# Reading a minibinder's interface with a HigA antidote protein

The binder covers a mostly helical surface of a bacterial HigA family addiction module antidote protein, where isoleucines lie among arginines and small polar side chains. All structures and outcomes here are computed, with no binding measurements behind them.

Target sequence: MMHNPSHPGKIIREELIDTLGLSITEAADKLAMSRAALSRVLNCQAAVSVELAIALEHAGFSTARTWLAMQMNYELAQALKEPQKKVELLYGNVI

Starting binder, 85 residues: MSKEELRKEFVERLKKNPNVKEAMLELAEQFFETYWIDEDATPSHVAEDLSNYISDKGKKEGESEKDIEEAVKALKQIAKELEAQ

Co-folded model of the target and the binder:
Amino acid sequence: MMHNPSHPGKIIREELIDTLGLSITEAADKLAMSRAALSRVLNCQAAVSVELAIALEHAGFSTARTWLAMQMNYELAQALKEPQKKVELLYGNVI
Amino acid sequence: MSKEELRKEFVERLKKNPNVKEAMLELAEQFFETYWIDEDATPSHVAEDLSNYISDKGKKEGESEKDIEEAVKALKQIAKELEAQ
Repeated sequence: MMHNPSHPGKIIREELIDTLGLSITEAADKLAMSRAALSRVLNCQAAVSVELAIALEHAGFSTARTWLAMQMNYELAQALKEPQKKVELLYGNVI
Repeated sequence: MSKEELRKEFVERLKKNPNVKEAMLELAEQFFETYWIDEDATPSHVAEDLSNYISDKGKKEGESEKDIEEAVKALKQIAKELEAQ
């Protein structure tokens, strides 16, 4: 069974809502963002931005680098599910 | 209101609006099947989140701006109605 990397928003939701018991509104206020923007991230409809990643680190949740790496891994995995443009090998093709 | 009650109210009122195309209703049903809504979300919170969802998904699926705008307008009105009860 192929398993996709989780969108970091699901993990953030588990930490903020399930573990800390915050509402989305409370969490958004503490992270200095709008409720609507946070809701989109927690529902995996928007990327974790650099600003959000920094805010999460300052709030004590891992490092900004970790959140951005998770977002990158998720986006790469999603992109690889789609047909790719044809790109010929340029390096390493000895003939 | 529970997620089930919000779903019922939003979907039923969207169905009754002649300006809301079937494609927009399908997006709304998809939203309620997949989108996590916290326990204390208000109808206005849901209308905003659903409007964003329809705008994003509708654009990706090639739906017209007019059809998206009519659905968003309807969602705002539905939230006003639910909060006035």

The binder meets this surface with a loop and its third helix. Each mutant is compared with the parent, the best design so far.

## 1. What does changing tyrosine 53 to aspartate do?

The mutant is expected to be a weaker binder. Tyr53, on helix 3, only grazes the target's Gln45, yet aspartate leaves the complex without a reliable model. That faint contact hardly explains the loss.

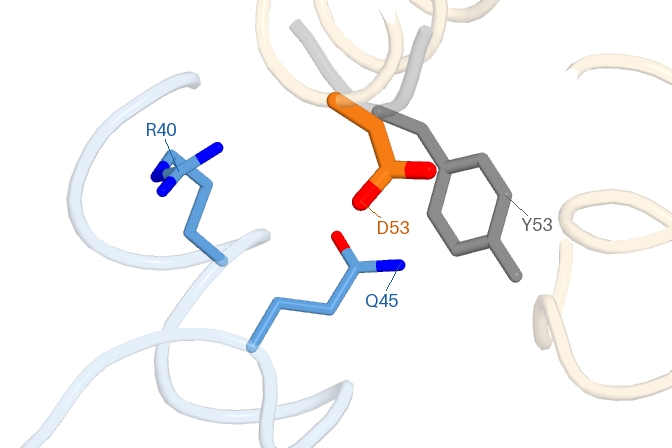
Tyrosine 53 to aspartate near target Arg40 and Gln45, with the old side chain gray, the new one orange and target residues blue. Each close-up shows one of several predicted models, with close polar atoms joined by dashes; the description keeps to bonds found in a majority of the models.

## 2. How does tryptophan 36 to aspartate fare?

This change is expected to reduce affinity sharply. In the loop, Trp36 rests against the target's Arg13, Ile17 and Ile24, while its backbone hydrogen-bonds to Asn43. The mutant cannot be placed with confidence, probably because a small, charged group covers greasy isoleucines poorly.

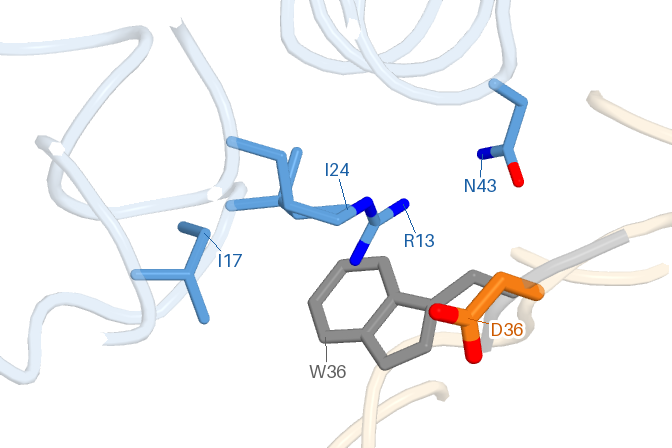
Tryptophan 36 to aspartate, with target Arg13, Ile17, Ile24 and Asn43.

## 3. What about tyrosine 35 to lysine?

Weaker binding is predicted. The loop's Tyr35 hydrogen-bonds to the target's Ser39 and leans on its Asn43. With lysine, the binding mode becomes uncertain; a flexible, charged chain may be a poor substitute for a flat ring.

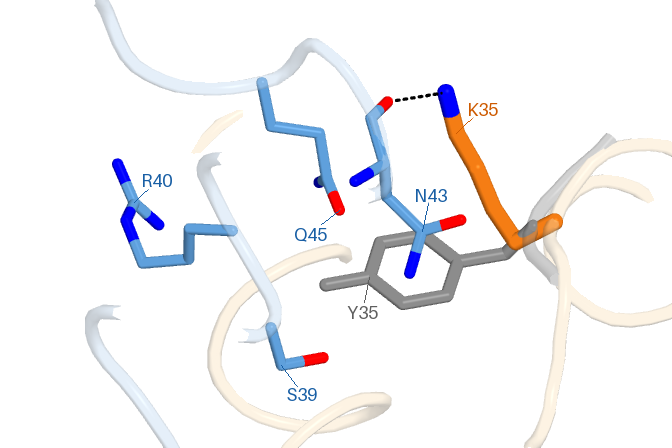
Tyrosine 35 to lysine, with target Ser39, Arg40, Asn43 and Gln45.

## 4. What happens with tryptophan 36 to tyrosine?

The change is expected to enhance affinity, and this mutant becomes the parent. Tyr36 keeps the packing against the target's Arg13, Ile17 and Ile24 and the backbone bond to Asn43. The smaller ring may fit more comfortably, though the unchanged contacts do not show why.

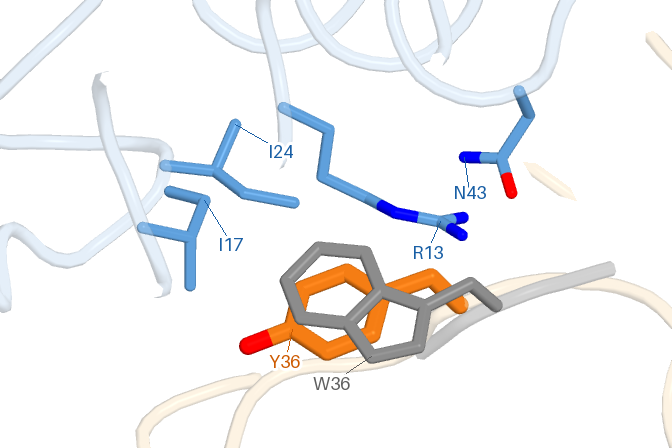
Tryptophan 36 to tyrosine, with target Arg13, Ile17, Ile24 and Asn43.

## 5. Where does tyrosine 36 to leucine lead?

It gives what is expected to be a much weaker binder, with no dependable placement. Leucine is hydrophobic but lacks a ring's broad face, which suggests that spanning the target's Arg13, Ile17 and Ile24 takes an aromatic side chain.

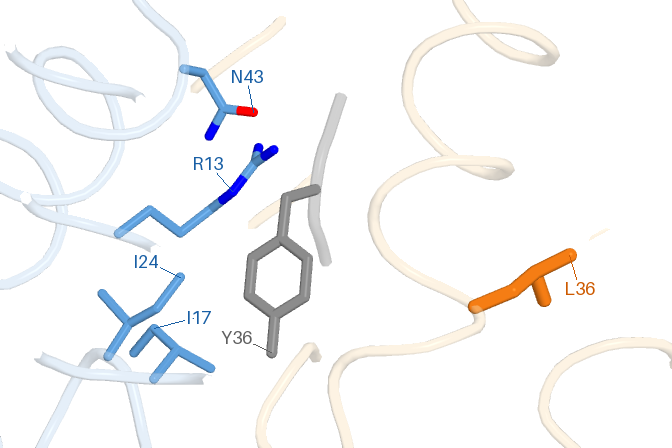
Tyrosine 36 to leucine, overlaid on the parent's pose, with target Arg13, Ile17, Ile24 and Asn43.

## 6. What follows from glutamate 48 to tyrosine?

A large drop in affinity is predicted. Glu48, on helix 3, lies against the target's Ala36, and tyrosine leaves the docking unresolved. The ring may crowd that spot, and it removes a negative charge from an interface rich in target arginines.

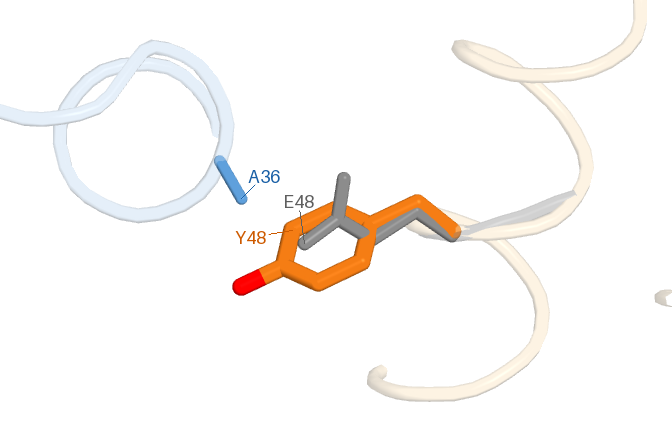
Glutamate 48 to tyrosine, overlaid on the parent's pose, with target Ala36.

## 7. How do aspartate 38 to glutamate, glutamate 48 to aspartate, aspartate 49 to glutamate and aspartate 56 to alanine combine?

Together they are expected to reduce affinity greatly. In the parent, the loop's Asp38 hydrogen-bonds to the backbone of target Ile24. On helix 3, Glu48 touches target Ala36, Asp49 binds target Arg35 and Ser39, and Asp56 forms a salt bridge with target Arg40.

No trustworthy arrangement emerges for the mutant. Three changes preserve charge but alter length, so reach may matter, although no single change can be blamed.

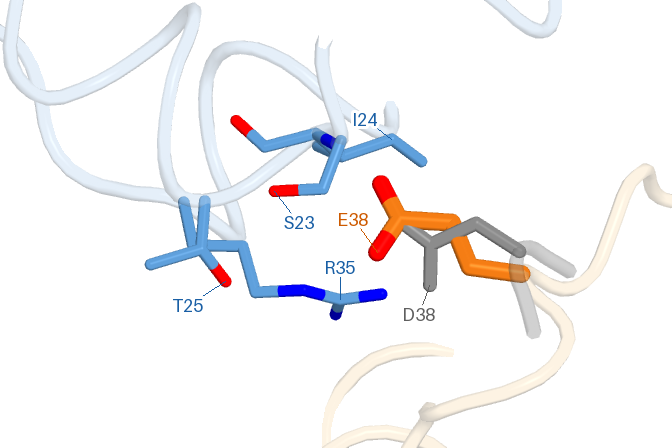
Aspartate 38 to glutamate, overlaid on the parent's pose, with target Ser23, Ile24, Thr25 and Arg35.

## 8. What is the effect of histidine 45 to glutamine?

This mutant is expected to be a stronger binder and takes over as parent. Histidine, on helix 3, packs against the target's Arg35; glutamine keeps that contact and adds a backbone hydrogen bond to it. The binder's Asp38 also gains a bond to the backbone of target Thr25, so the flexible amide may let this whole region settle better.

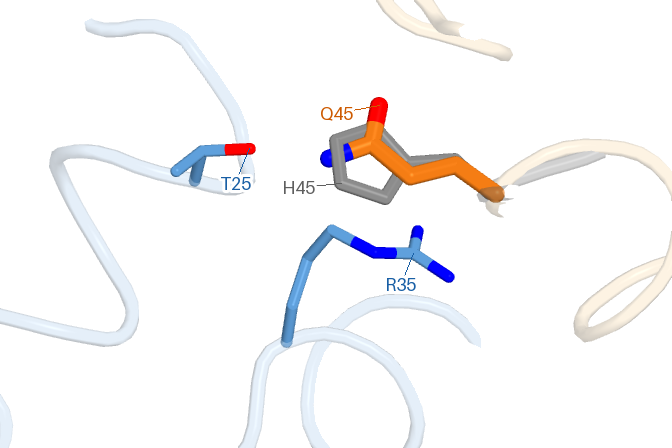
Histidine 45 to glutamine, with target Thr25 and Arg35.

## 9. What comes of aspartate 38 to asparagine, glutamine 45 to leucine, glutamate 48 to leucine and lysine 57 to glutamate?

The set is expected to weaken binding severely, and the complex has no convincing model. In the parent, Asp38 hydrogen-bonds to the target's Ile24 and Thr25, Gln45 and Glu48 engage its Arg35, and Lys57 brushes its Gln45. Losing two acids and the amide plausibly dismantles this polar network, but the individual effects cannot be separated.

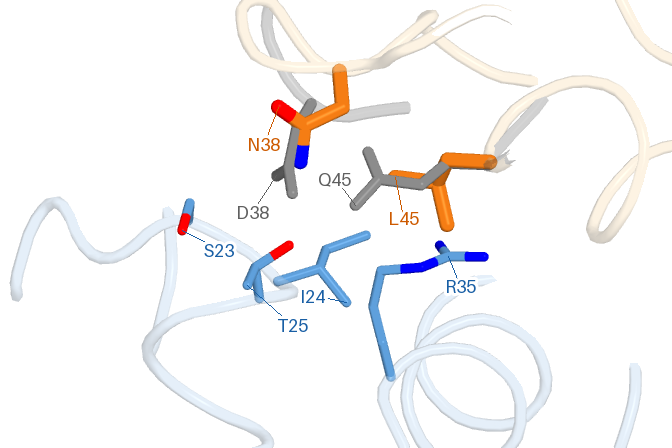
Aspartate 38 to asparagine and glutamine 45 to leucine, overlaid on the parent's pose, with target Ser23, Ile24, Thr25 and Arg35.

## 10. What does valine 46 to isoleucine do?

Affinity is expected to fall steeply. Val46 makes no lasting target contact, yet the mutant's position on the target becomes uncertain. The contacts offer no explanation; perhaps the extra carbon disturbs how helix 3 packs within the binder.

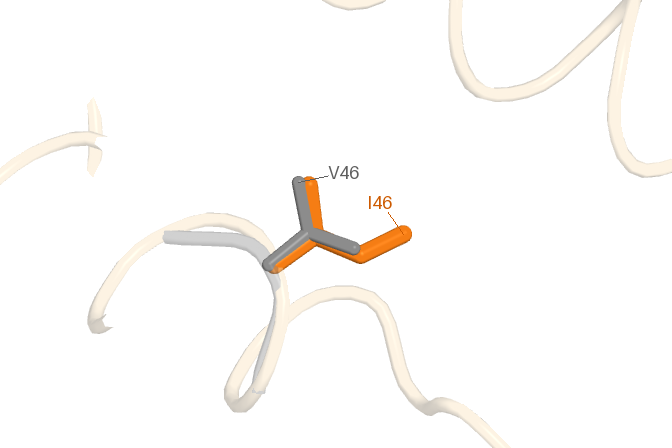
Valine 46 to isoleucine, overlaid on the parent's pose, with no target residue close enough to draw.

## 11. What about glutamate 26 to isoleucine, tyrosine 36 to tryptophan, glutamine 45 to histidine and asparagine 52 to phenylalanine?

The mutant is expected to be a far weaker binder. Position 26, on helix 2, stays clear of the target. Trp36 additionally reaches target Leu42, His45 hydrogen-bonds to target Arg35, and Phe52, on helix 3, extends asparagine's contact with target Arg40 to Gln45.

The binder's Asp38 gains a salt bridge to Arg35 but loses the target's Ser23 and Thr25 backbone, while its Tyr35 loses the bond to target Ser39. Undoing two earlier gains probably contributes, and the added contacts do not compensate.

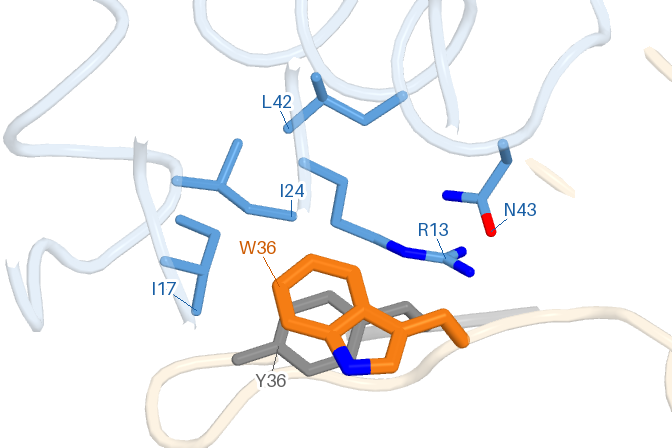
Tyrosine 36 to tryptophan, with target Arg13, Ile17, Ile24, Leu42 and Asn43.

## 12. How do lysine 21 to glutamine, tyrosine 35 to phenylalanine, glutamine 45 to glutamate and asparagine 52 to aspartate fare?

Predicted affinity is essentially unchanged, so the parent stays. Loop position 21 remains off the interface. Phe35 gives up the bond to target Ser39 but packs against the target's Asn43 and Gln45. Glu45 retains glutamine's contacts with target Arg35, and Asp52 adds a salt bridge to target Arg40. Tyrosine's hydroxyl may be dispensable, though gains and losses could be cancelling.

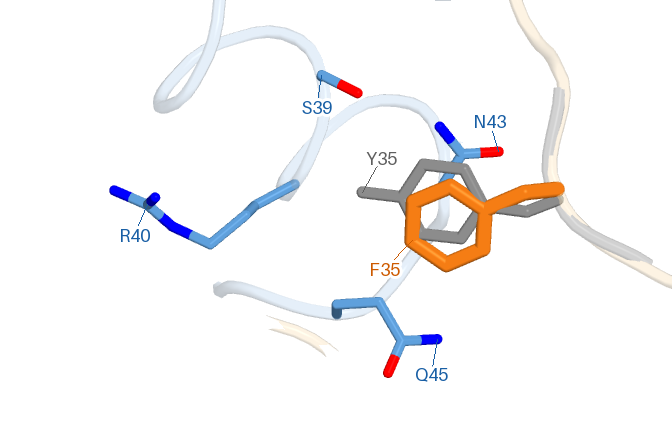
Tyrosine 35 to phenylalanine, with target Ser39, Arg40, Asn43 and Gln45.

## 13. What happens with asparagine 52 to tyrosine, glycine 58 to alanine, lysine 66 to glutamate and glutamate 69 to lysine?

These changes are expected to enhance affinity, and all four pass into the new parent. Only position 52 touches the target, with tyrosine replacing asparagine against Arg40. The binder's Tyr35 trades its bond to target Ser39 for packing on target Gln45, which Lys57 now hydrogen-bonds.

A ring can cover more of an arginine, Ala58 may steady helix 3, and the other two changes rearrange charge on helix 4. Which matters most is unresolved.

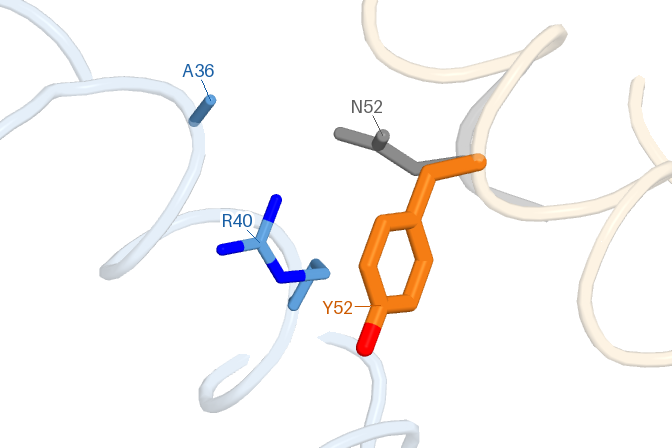
Asparagine 52 to tyrosine, with target Ala36 and Arg40.

## 14. What follows from tyrosine 35 to serine?

It is expected to reduce affinity. Serine hydrogen-bonds to the target's Gln45 but gives up the ring's packing there and on Asn43, and the binder's Lys57 loses its own bond to Gln45. A hydroxyl alone seems unable to replace the ring.

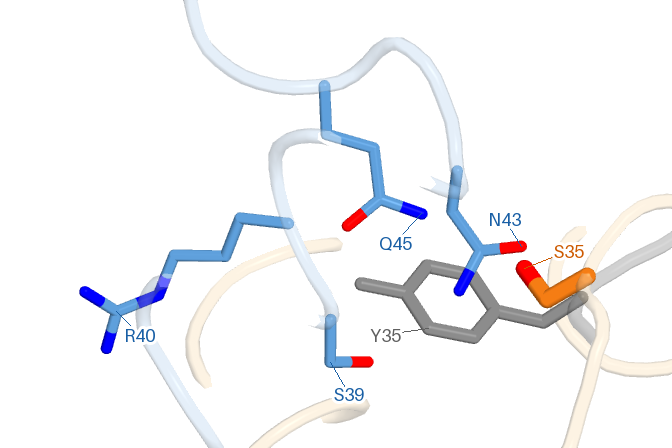
Tyrosine 35 to serine, with target Ser39, Arg40, Asn43 and Gln45.

## 15. And tyrosine 35 to leucine?

A weaker binder is expected here too. Leucine still touches the target's Asn43, but target Gln45 loses both the ring and its bond with the binder's Lys57. Taken with lysine, serine and phenylalanine, this points to a preference for an aromatic ring.

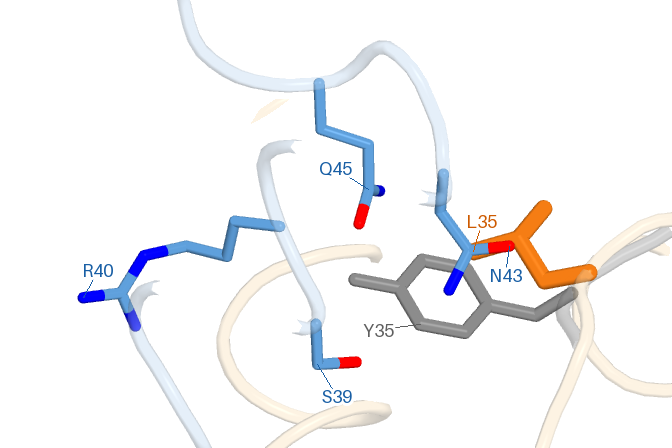
Tyrosine 35 to leucine, with target Ser39, Arg40, Asn43 and Gln45.

## 16. What is the effect of lysine 57 to phenylalanine?

Binding is expected to stay about the same, and the parent is kept. On helix 3, phenylalanine packs against target Gln45 where lysine formed a hydrogen bond. The binder's Tyr35 leaves that glutamine to bond with target Ser39, and its Asp56 gains a salt bridge to target Arg40. The two arrangements appear comparable.

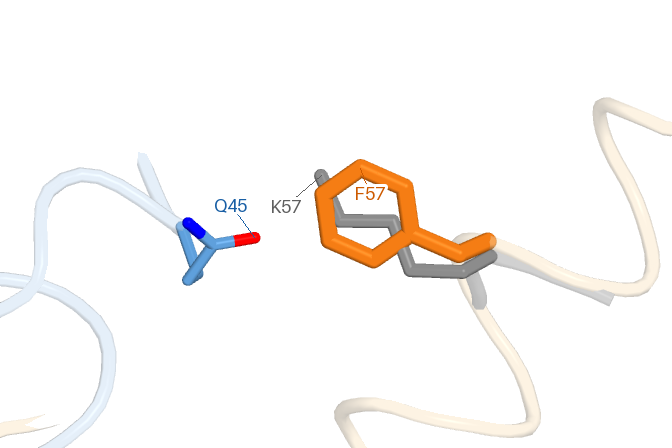
Lysine 57 to phenylalanine, with target Gln45.

## 17. Where does aspartate 49 to glutamine lead?

The change is expected to reduce affinity substantially. Asp49 forms a salt bridge with the target's Arg35 and a hydrogen bond with its Ser39, while the mutant has no well-defined placement. Glutamine is neutral and longer, so it probably sacrifices both charge pairing and geometry.

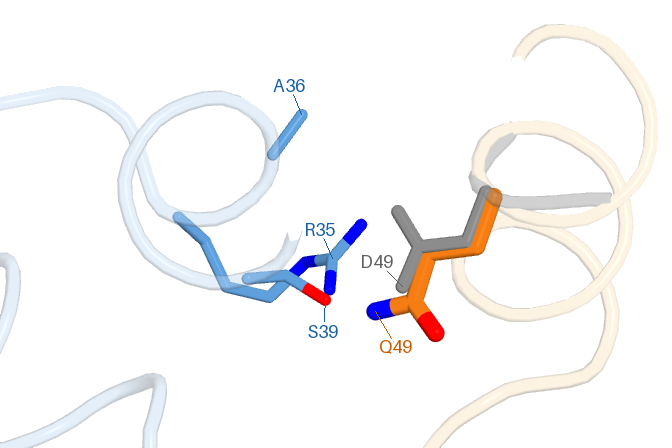
Aspartate 49 to glutamine, overlaid on the parent's pose, with target Arg35, Ala36 and Ser39.

## What this target asks of a binder

The best design is mutant 13, carrying Tyr36, Gln45, Tyr52, Ala58, Glu66 and Lys69. Its interface is confidently modelled, and it is expected to be a much stronger binder than the starting design.

Final binder: MSKEELRKEFVERLKKNPNVKEAMLELAEQFFETYYIDEDATPSQVAEDLSYYISDKAKKEGESEEDIKEAVKALKQIAKELEAQ

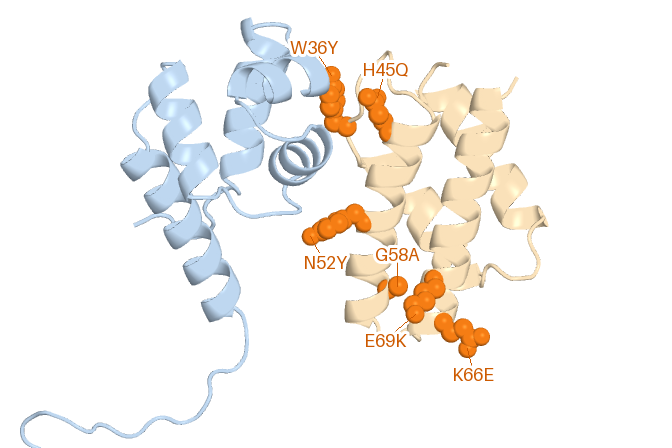
The final complex, with the target pale blue, the binder pale orange and side chains that differ from the start as orange spheres.

The predictions favor two aromatic rings in the binder's loop: Tyr36 over the target's Arg13, Ile17 and Ile24, and Tyr35 against its Asn43 and Gln45. The binder's Asp38 holds target Ile24 and Thr25, though it is only ever changed alongside other residues.

On helix 3, they favor Glu48, Asp49 and Gln45 around the target's Arg35, with Asp49 also bonding to Ser39. The binder's Tyr52 covers target Arg40, while its Tyr53 and Lys57 meet target Gln45; position 57 also accepts phenylalanine.

They argue against non-aromatic side chains at binder positions 35 and 36, tyrosine at 48, glutamine at 49 and aspartate at 53. Val46 is also best left alone, even though it makes no steady contact with the target.